# Side-chain edits to a minibinder for a GreA/GreB family elongation factor

The target is a GreA/GreB family elongation factor from Methylobacteriaceae, possibly a single domain of it. Its site is mostly helical, with nonpolar side chains interspersed among polar and acidic ones.

Target sequence: MDGVPSLPPITISNYDFDRLVVYGLTAYMHGDRNVVFLFSELERATVCPAMELPDQVVSANCRVIYRIDDEPCLRAHMLVHPCDLISPDDEISAGSPLGIALLGLKVGDRMPFCDTQTGGRHVVAVEGVGLRFVEDAPKTTRAFLKH

Starting binder, 72 residues: MSRRRRRRDFSDRTELFYVLMRIFFIILEFPDDPEILDRLEELLNEIYDKVTSPELREVIRILLEFIDRLRQ

A model of the two together, with the target as the first chain:
Amino acid sequence: MDGVPSLPPITISNYDFDRLVVYGLTAYMHGDRNVVFLFSELERATVCPAMELPDQVVSANCRVIYRIDDEPCLRAHMLVHPCDLISPDDEISAGSPLGIALLGLKVGDRMPFCDTQTGGRHVVAVEGVGLRFVEDAPKTTRAFLKH
Amino acid sequence: MSRRRRRRDFSDRTELFYVLMRIFFIILEFPDDPEILDRLEELLNEIYDKVTSPELREVIRILLEFIDRLRQ
Repeated sequence: MDGVPSLPPITISNYDFDRLVVYGLTAYMHGDRNVVFLFSELERATVCPAMELPDQVVSANCRVIYRIDDEPCLRAHMLVHPCDLISPDDEISAGSPLGIALLGLKVGDRMPFCDTQTGGRHVVAVEGVGLRFVEDAPKTTRAFLKH
Repeated sequence: MSRRRRRRDFSDRTELFYVLMRIFFIILEFPDDPEILDRLEELLNEIYDKVTSPELREVIRILLEFIDRLRQ
């Protein structure tokens, strides 16, 4: 077991933490095995008030720019709580392996995870974190581009 | 006797969620140990009696149900 790399530290808002504990226990009781990974991340996390979460740290309701396995293409998705998932093309559930791996990372961090559908081992690298959005506020591409 | 002097903010509620999550990890590590499961059930009931939050109480019920399933 020599040389096991240490994981990057993660920081999670109190709102995300509380909601994900409730979600994870409920999902575990319904047979979702991804939640063991989720709880491992929640257990090791530093928890802070949501208003004090640094801008470059991945949370729910932010757009994440990331890369898988050193691939040249960048990906960009909104990380959302599992119950809030609407558009799978544009959103990643914080209850999925990729979403769990992203949660609480900062720009520049790398995090291993296992894709439970394929069994493949991957590394995600966070390249950018966008603005956090309130769920009931109108989204506008023009407003986002102006900032 | 030590005195309880704590700030009343989000950390008390989140700290309880954190404790409940840790209890879940202990259950997962020792699912076949009846002495540990009995002690965790006692602790969960003690926490349940002290909290008023419906969300915290629901998590405690889920954990108690999990212990009951493991005892089958």

The binder's first helix lies along the target's F17, D18, V21, V22, L25, Y28, F39, L42 and E43, while its third helix meets V22, L25, Y28 and M29. Each candidate is a single edit of the parent, the best design so far. Every structure and binding effect described here is computed, not measured.

## V59M

V59M is far inferior to the parent by the score. In the third helix, the binder's valine rests against the target's V22 and L25, whereas the methionine candidate yields no reliable complex. The longer side chain probably lacks room there.

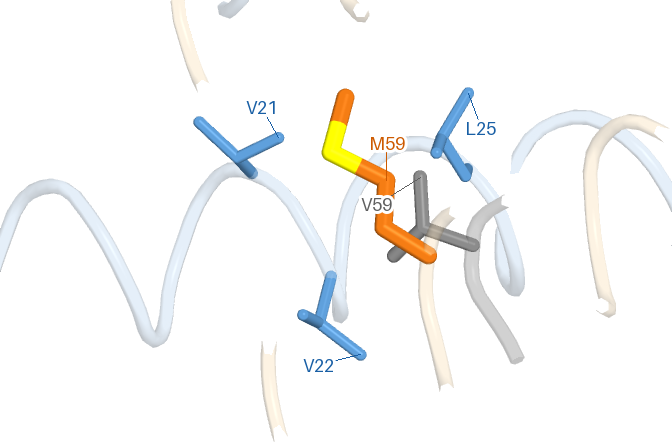
Binder edit V59M near target V21, V22 and L25, with the old side chain gray, the new one orange and target residues blue. These views use one predicted model apiece and draw its polar contacts as dashes; the text follows the consensus of the predictions, so the two can differ.

## L28F

Predicted affinity is lower with L28F. Both leucine and phenylalanine at this first-helix position touch the target's Y28, so the contacts leave the loss unexplained. The ring may simply fit less well.

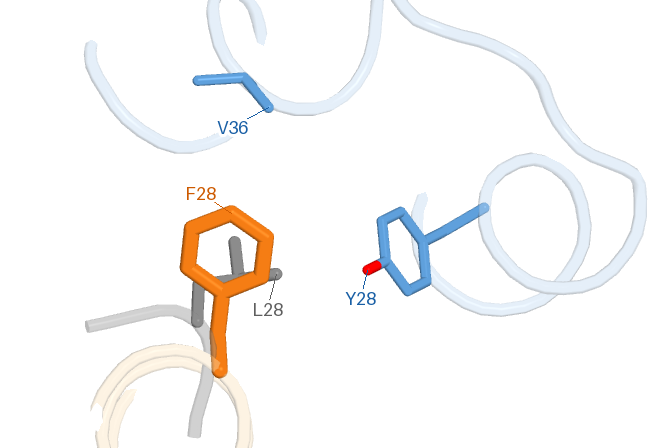
Binder edit L28F beside target Y28 and V36.

## F24R

F24R underperforms badly in silico. The parent's phenylalanine, in the first helix, nestles among the target's L25, Y28 and F39; with arginine, the binder cannot be placed with confidence. Burying a charge in this hydrophobic cluster is likely costly.

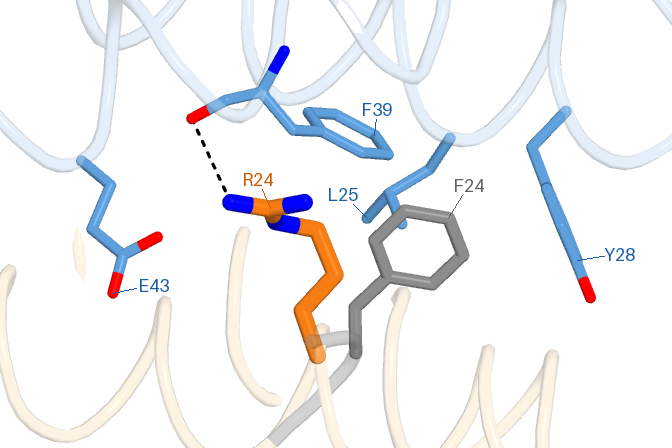
Binder edit F24R with target L25, Y28, F39 and E43.

## I62Y

I62Y is inferior by the score. Tyrosine keeps this third-helix position's contact with target M29 and also reaches target L25, hydrogen-bonding to its backbone. However, the binder's F66 loses M29, suggesting that the bulky ring disturbs neighboring packing.

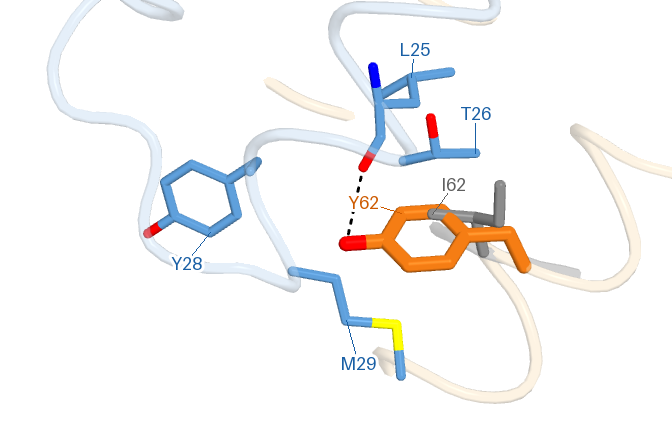
Binder edit I62Y among target L25, T26, Y28 and M29.

## R22F

With R22F, predicted affinity is much lower. Neither side chain at this first-helix position holds a consistent target contact. Elsewhere, binder Y18 gains a hydrogen bond to the backbone of target A45, and binder I62 loses target M29. The binder may have shifted, though the cause is unclear.

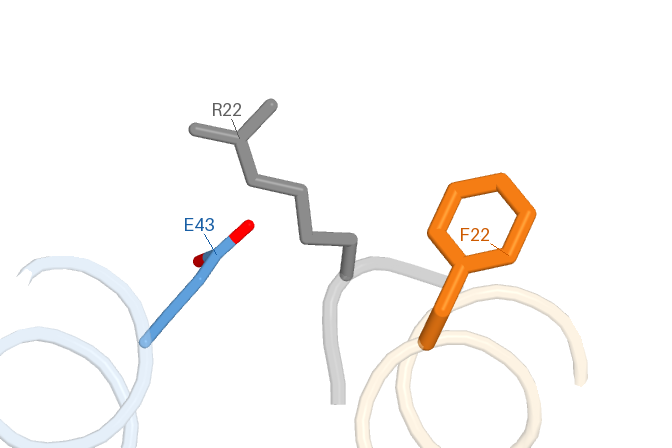
Binder edit R22F near target E43.

## I62F

I62F falls far below the parent in silico. Isoleucine leans on target M29, but phenylalanine gives no trustworthy binding arrangement. It plausibly brings tyrosine's crowding without the partly compensating hydrogen bond.

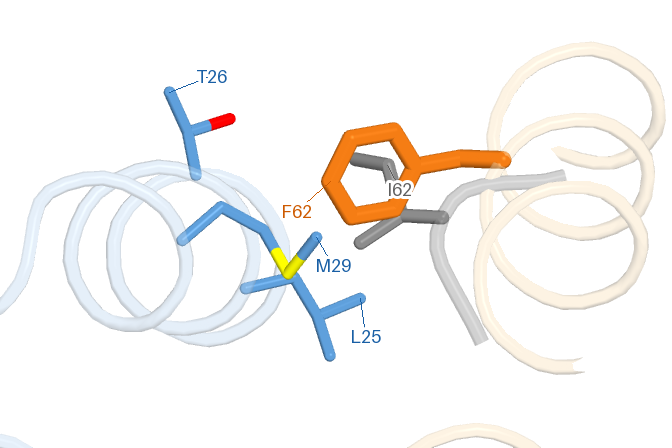
Binder edit I62F with target L25, T26 and M29.

## Y18F

Y18F is level with the parent by the score and is not kept. Without its hydroxyl, this first-helix ring still touches target F17 and adds E43 and V47. Binder V59 picks up target V21, while binder I62 loses M29, so gains and losses may cancel.

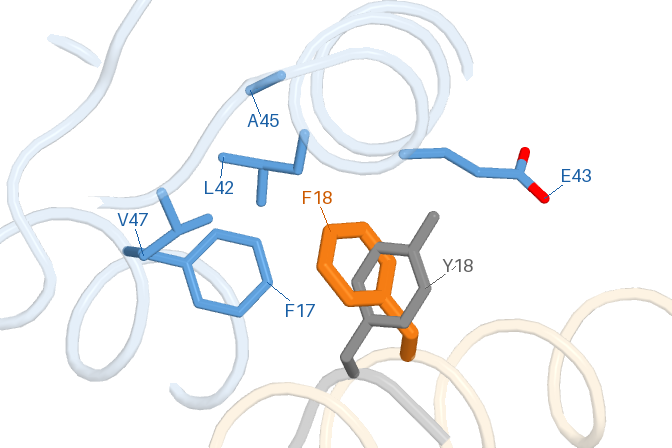
Binder edit Y18F amid target F17, L42, E43, A45 and V47.

## F25D

Predicted affinity drops sharply with F25D. The binder's first-helix phenylalanine lies against target F39 and E43, and the aspartate candidate has no dependable modelled complex. Aspartate removes nonpolar surface and probably repels the like charge of E43.

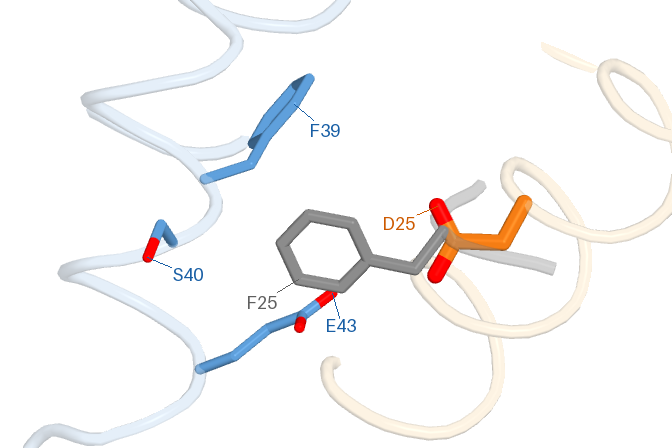
Binder edit F25D facing target F39, S40 and E43.

## L28Q

L28Q underperforms in silico. Glutamine preserves leucine's contact with target Y28 and adds a hydrogen bond to it. That bond may not repay the cost of drawing a polar amide out of water.

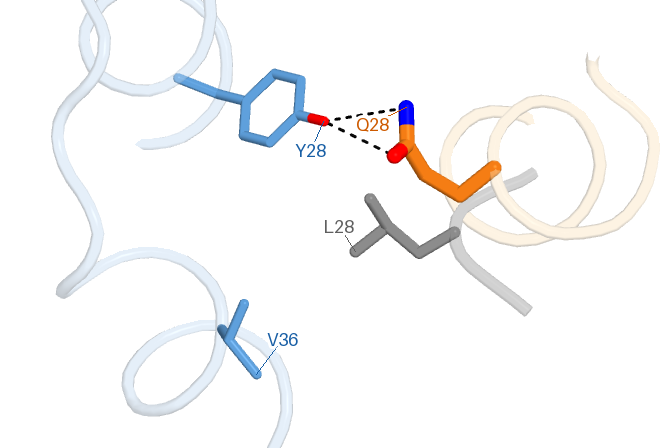
Binder edit L28Q next to target Y28 and V36.

## M21R

By the score, M21R is much inferior. Methionine sits centrally on the first helix, touching target F17, V21, L42 and E43. Arginine leaves the binder's placement uncertain. Even with E43 nearby, this mostly hydrophobic pocket seems unsuited to a charge.

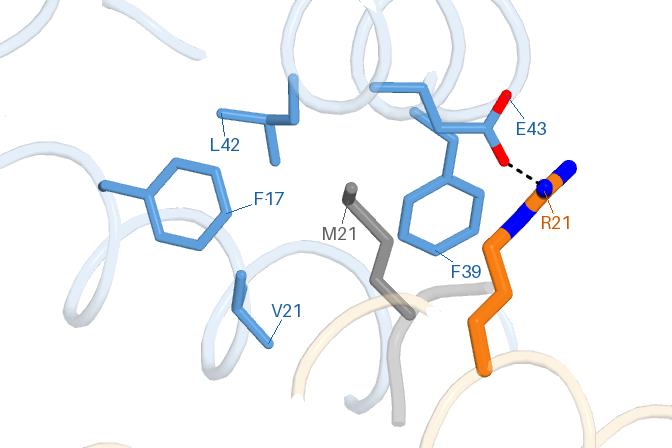
Binder edit M21R surrounded by target F17, V21, F39, L42 and E43.

## L28W

L28W has lower predicted affinity. Tryptophan retains target Y28 and extends to V36, while the binder's R7 newly meets target T46. The added contacts do not account for the decline, though a large ring may again fit awkwardly.

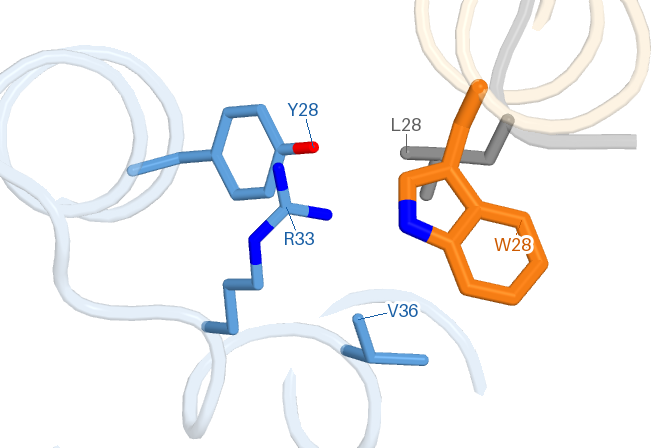
Binder edit L28W with target Y28, R33 and V36.

## R69I

R69I underperforms by a wide margin in silico. From the third helix, arginine lies along target M29 and hydrogen-bonds to its backbone. Isoleucine only grazes M29. Its shorter reach and lack of a hydrogen-bond donor probably explain the loss.

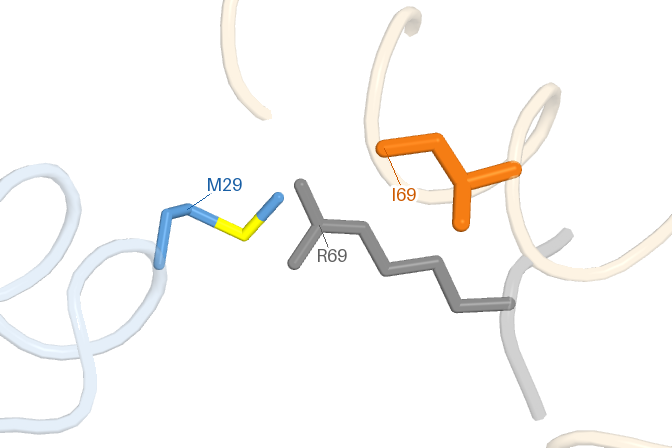
Binder edit R69I beside target M29.

## F25H

F25H gives much lower predicted affinity. Histidine keeps touching target E43 and hydrogen-bonds to it, but gives up phenylalanine's contact with target F39. As with aspartate, polarity appears unwelcome at this binder position.

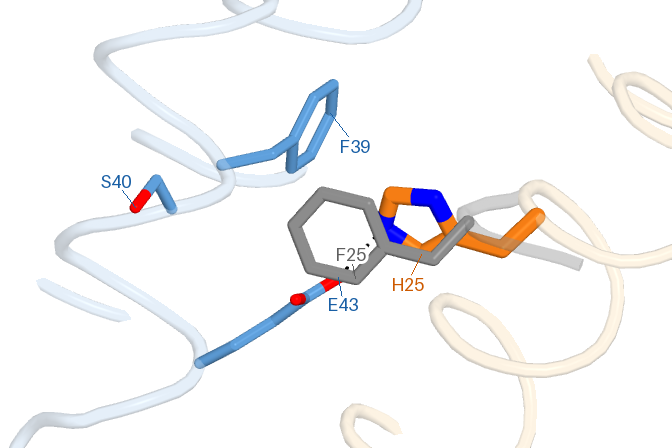
Binder edit F25H near target F39, S40 and E43.

## F25M

F25M is far superior by the score and becomes the parent. Methionine touches target E43 but, like histidine, loses F39, so the contacts do not explain the gain. A flexible, nonpolar chain may settle here more easily than a rigid ring or a polar group.

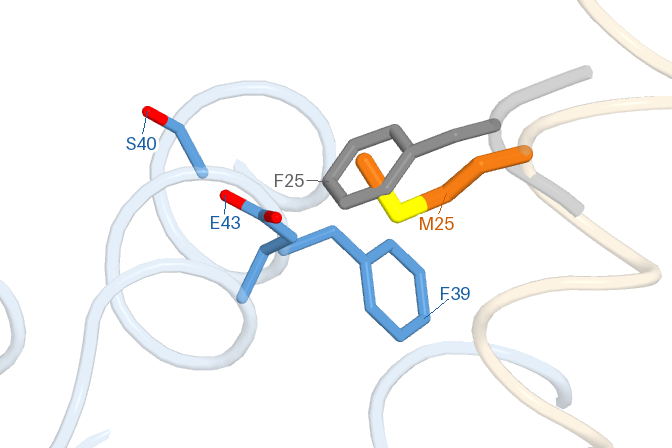
Binder edit F25M against target F39, S40 and E43.

## F10W

Predicted affinity is essentially unchanged with F10W, which is not kept. In the loop before the first helix, the parent's phenylalanine touches target P49, while tryptophan merely brushes V47. This peripheral contact seems to matter little.

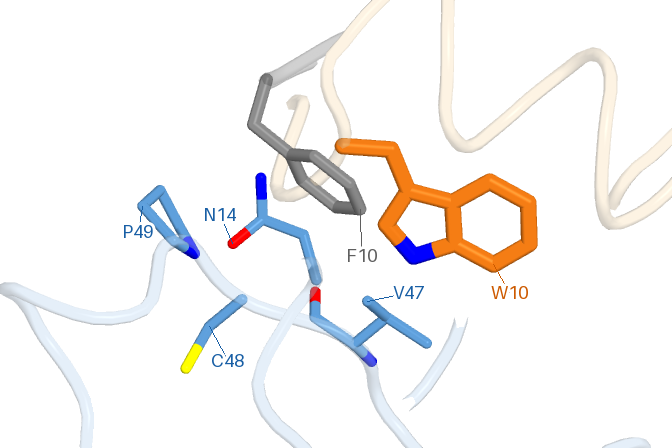
Binder edit F10W with target N14, V47, C48 and P49.

## R5Q

R5Q matches the parent in silico and is not adopted. Neither arginine nor glutamine in the binder's N-terminal loop makes lasting contact with the target, consistent with this charge being dispensable.

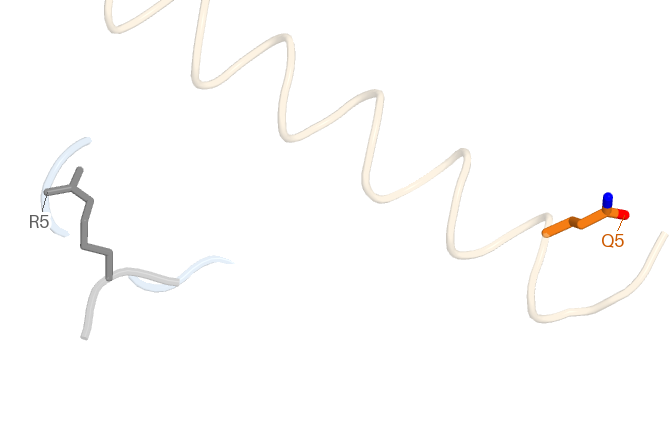
Binder edit R5Q, with the old binder overlaid on the new pose and no target residue close enough to draw.

## F17L

F17L outperforms the parent in silico and is carried forward alongside F25M. In the first helix, leucine keeps target D18, V21 and V22 but lets go of the target's own F17. The binder's M25 now reaches target F39, suggesting that the smaller side chain lets the helix seat better.

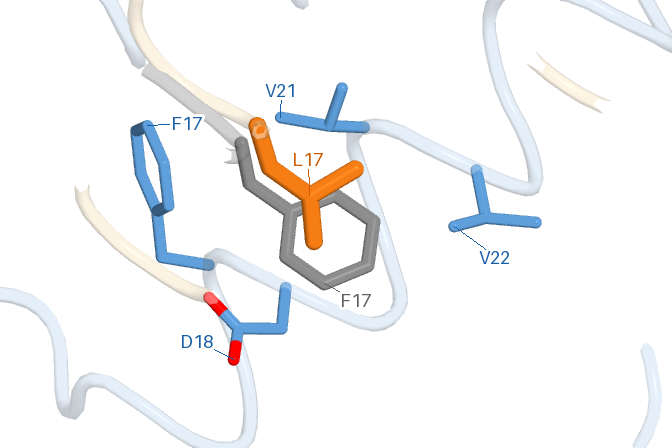
Binder edit F17L among target F17, D18, V21 and V22.

## K50A

K50A ties with the parent by the score and is set aside. This second-helix position has no persistent target contact as either lysine or alanine, so the edit probably leaves the interface alone.

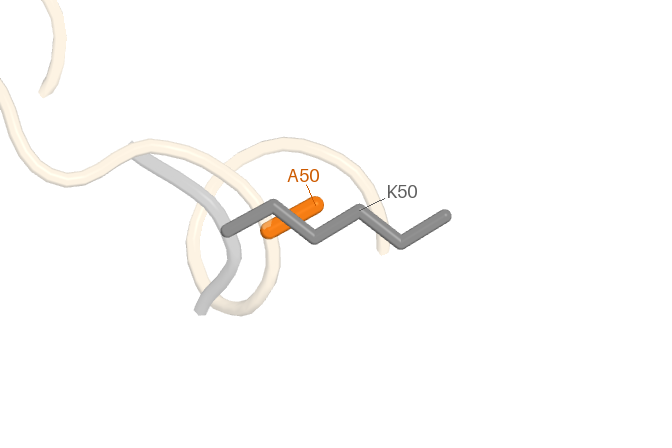
Binder edit K50A, with no target residue near enough to be shown.

## L28I

With L28I, predicted affinity stays about the same, and leucine is retained. Both isomers touch target Y28. Unlike the rings and the amide tried on the earlier parent, isoleucine preserves leucine's size and nonpolar character, which may be why it is tolerated.

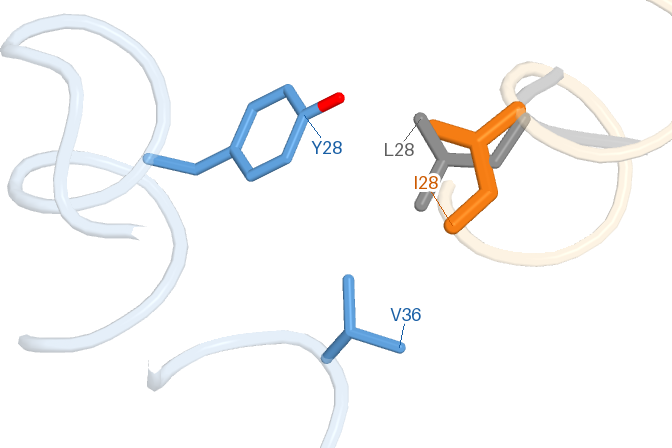
Binder edit L28I alongside target Y28 and V36.

## The resulting design and what the target wants

The best design carries F25M and F17L. It is far superior to the start by the score, and its interface is predicted with confidence.

Final sequence: MSRRRRRRDFSDRTELLYVLMRIFMIILEFPDDPEILDRLEELLNEIYDKVTSPELREVIRILLEFIDRLRQ

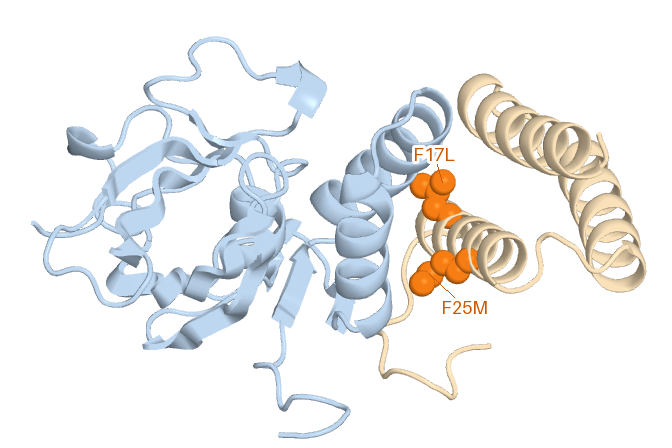
The whole final complex, with the target pale blue, the binder pale orange and the side chains that differ from the start as orange spheres.

The predictions favor a nonpolar face on the binder's first helix. M21 occupies the pocket formed by target F17, V21, F39, L42 and E43, and F24 meets target L25, Y28 and F39. Around these, aliphatic side chains are preferred to phenylalanine: leucine at binder position 17, methionine at 25, and leucine or isoleucine at 28. Binder position 18 accepts tyrosine or phenylalanine against target F17.

On the third helix, the predictions favor compact, branched V59 and I62 against target V22 and M29 respectively, and the long arginine at 69 beside M29. Binder F66 also touches target Y28 and M29, but is untested.

Polar contacts flank this core. Binder R13 forms a salt bridge and T14 a hydrogen bond with target D18, both untested by edits. Binder R22 forms a salt bridge with target E43 in the final model and appears worth keeping. The edits tried at binder positions 5, 10 and 50 make little difference.

The predictions argue against arginine at binder positions 21 and 24, polar side chains at 25 and 28, aromatic rings at 22, 28 and 62, a longer chain at 59 and a short nonpolar one at 69. They favor close nonpolar fit over extra hydrogen bonds bought with bulk or polarity inside the interface.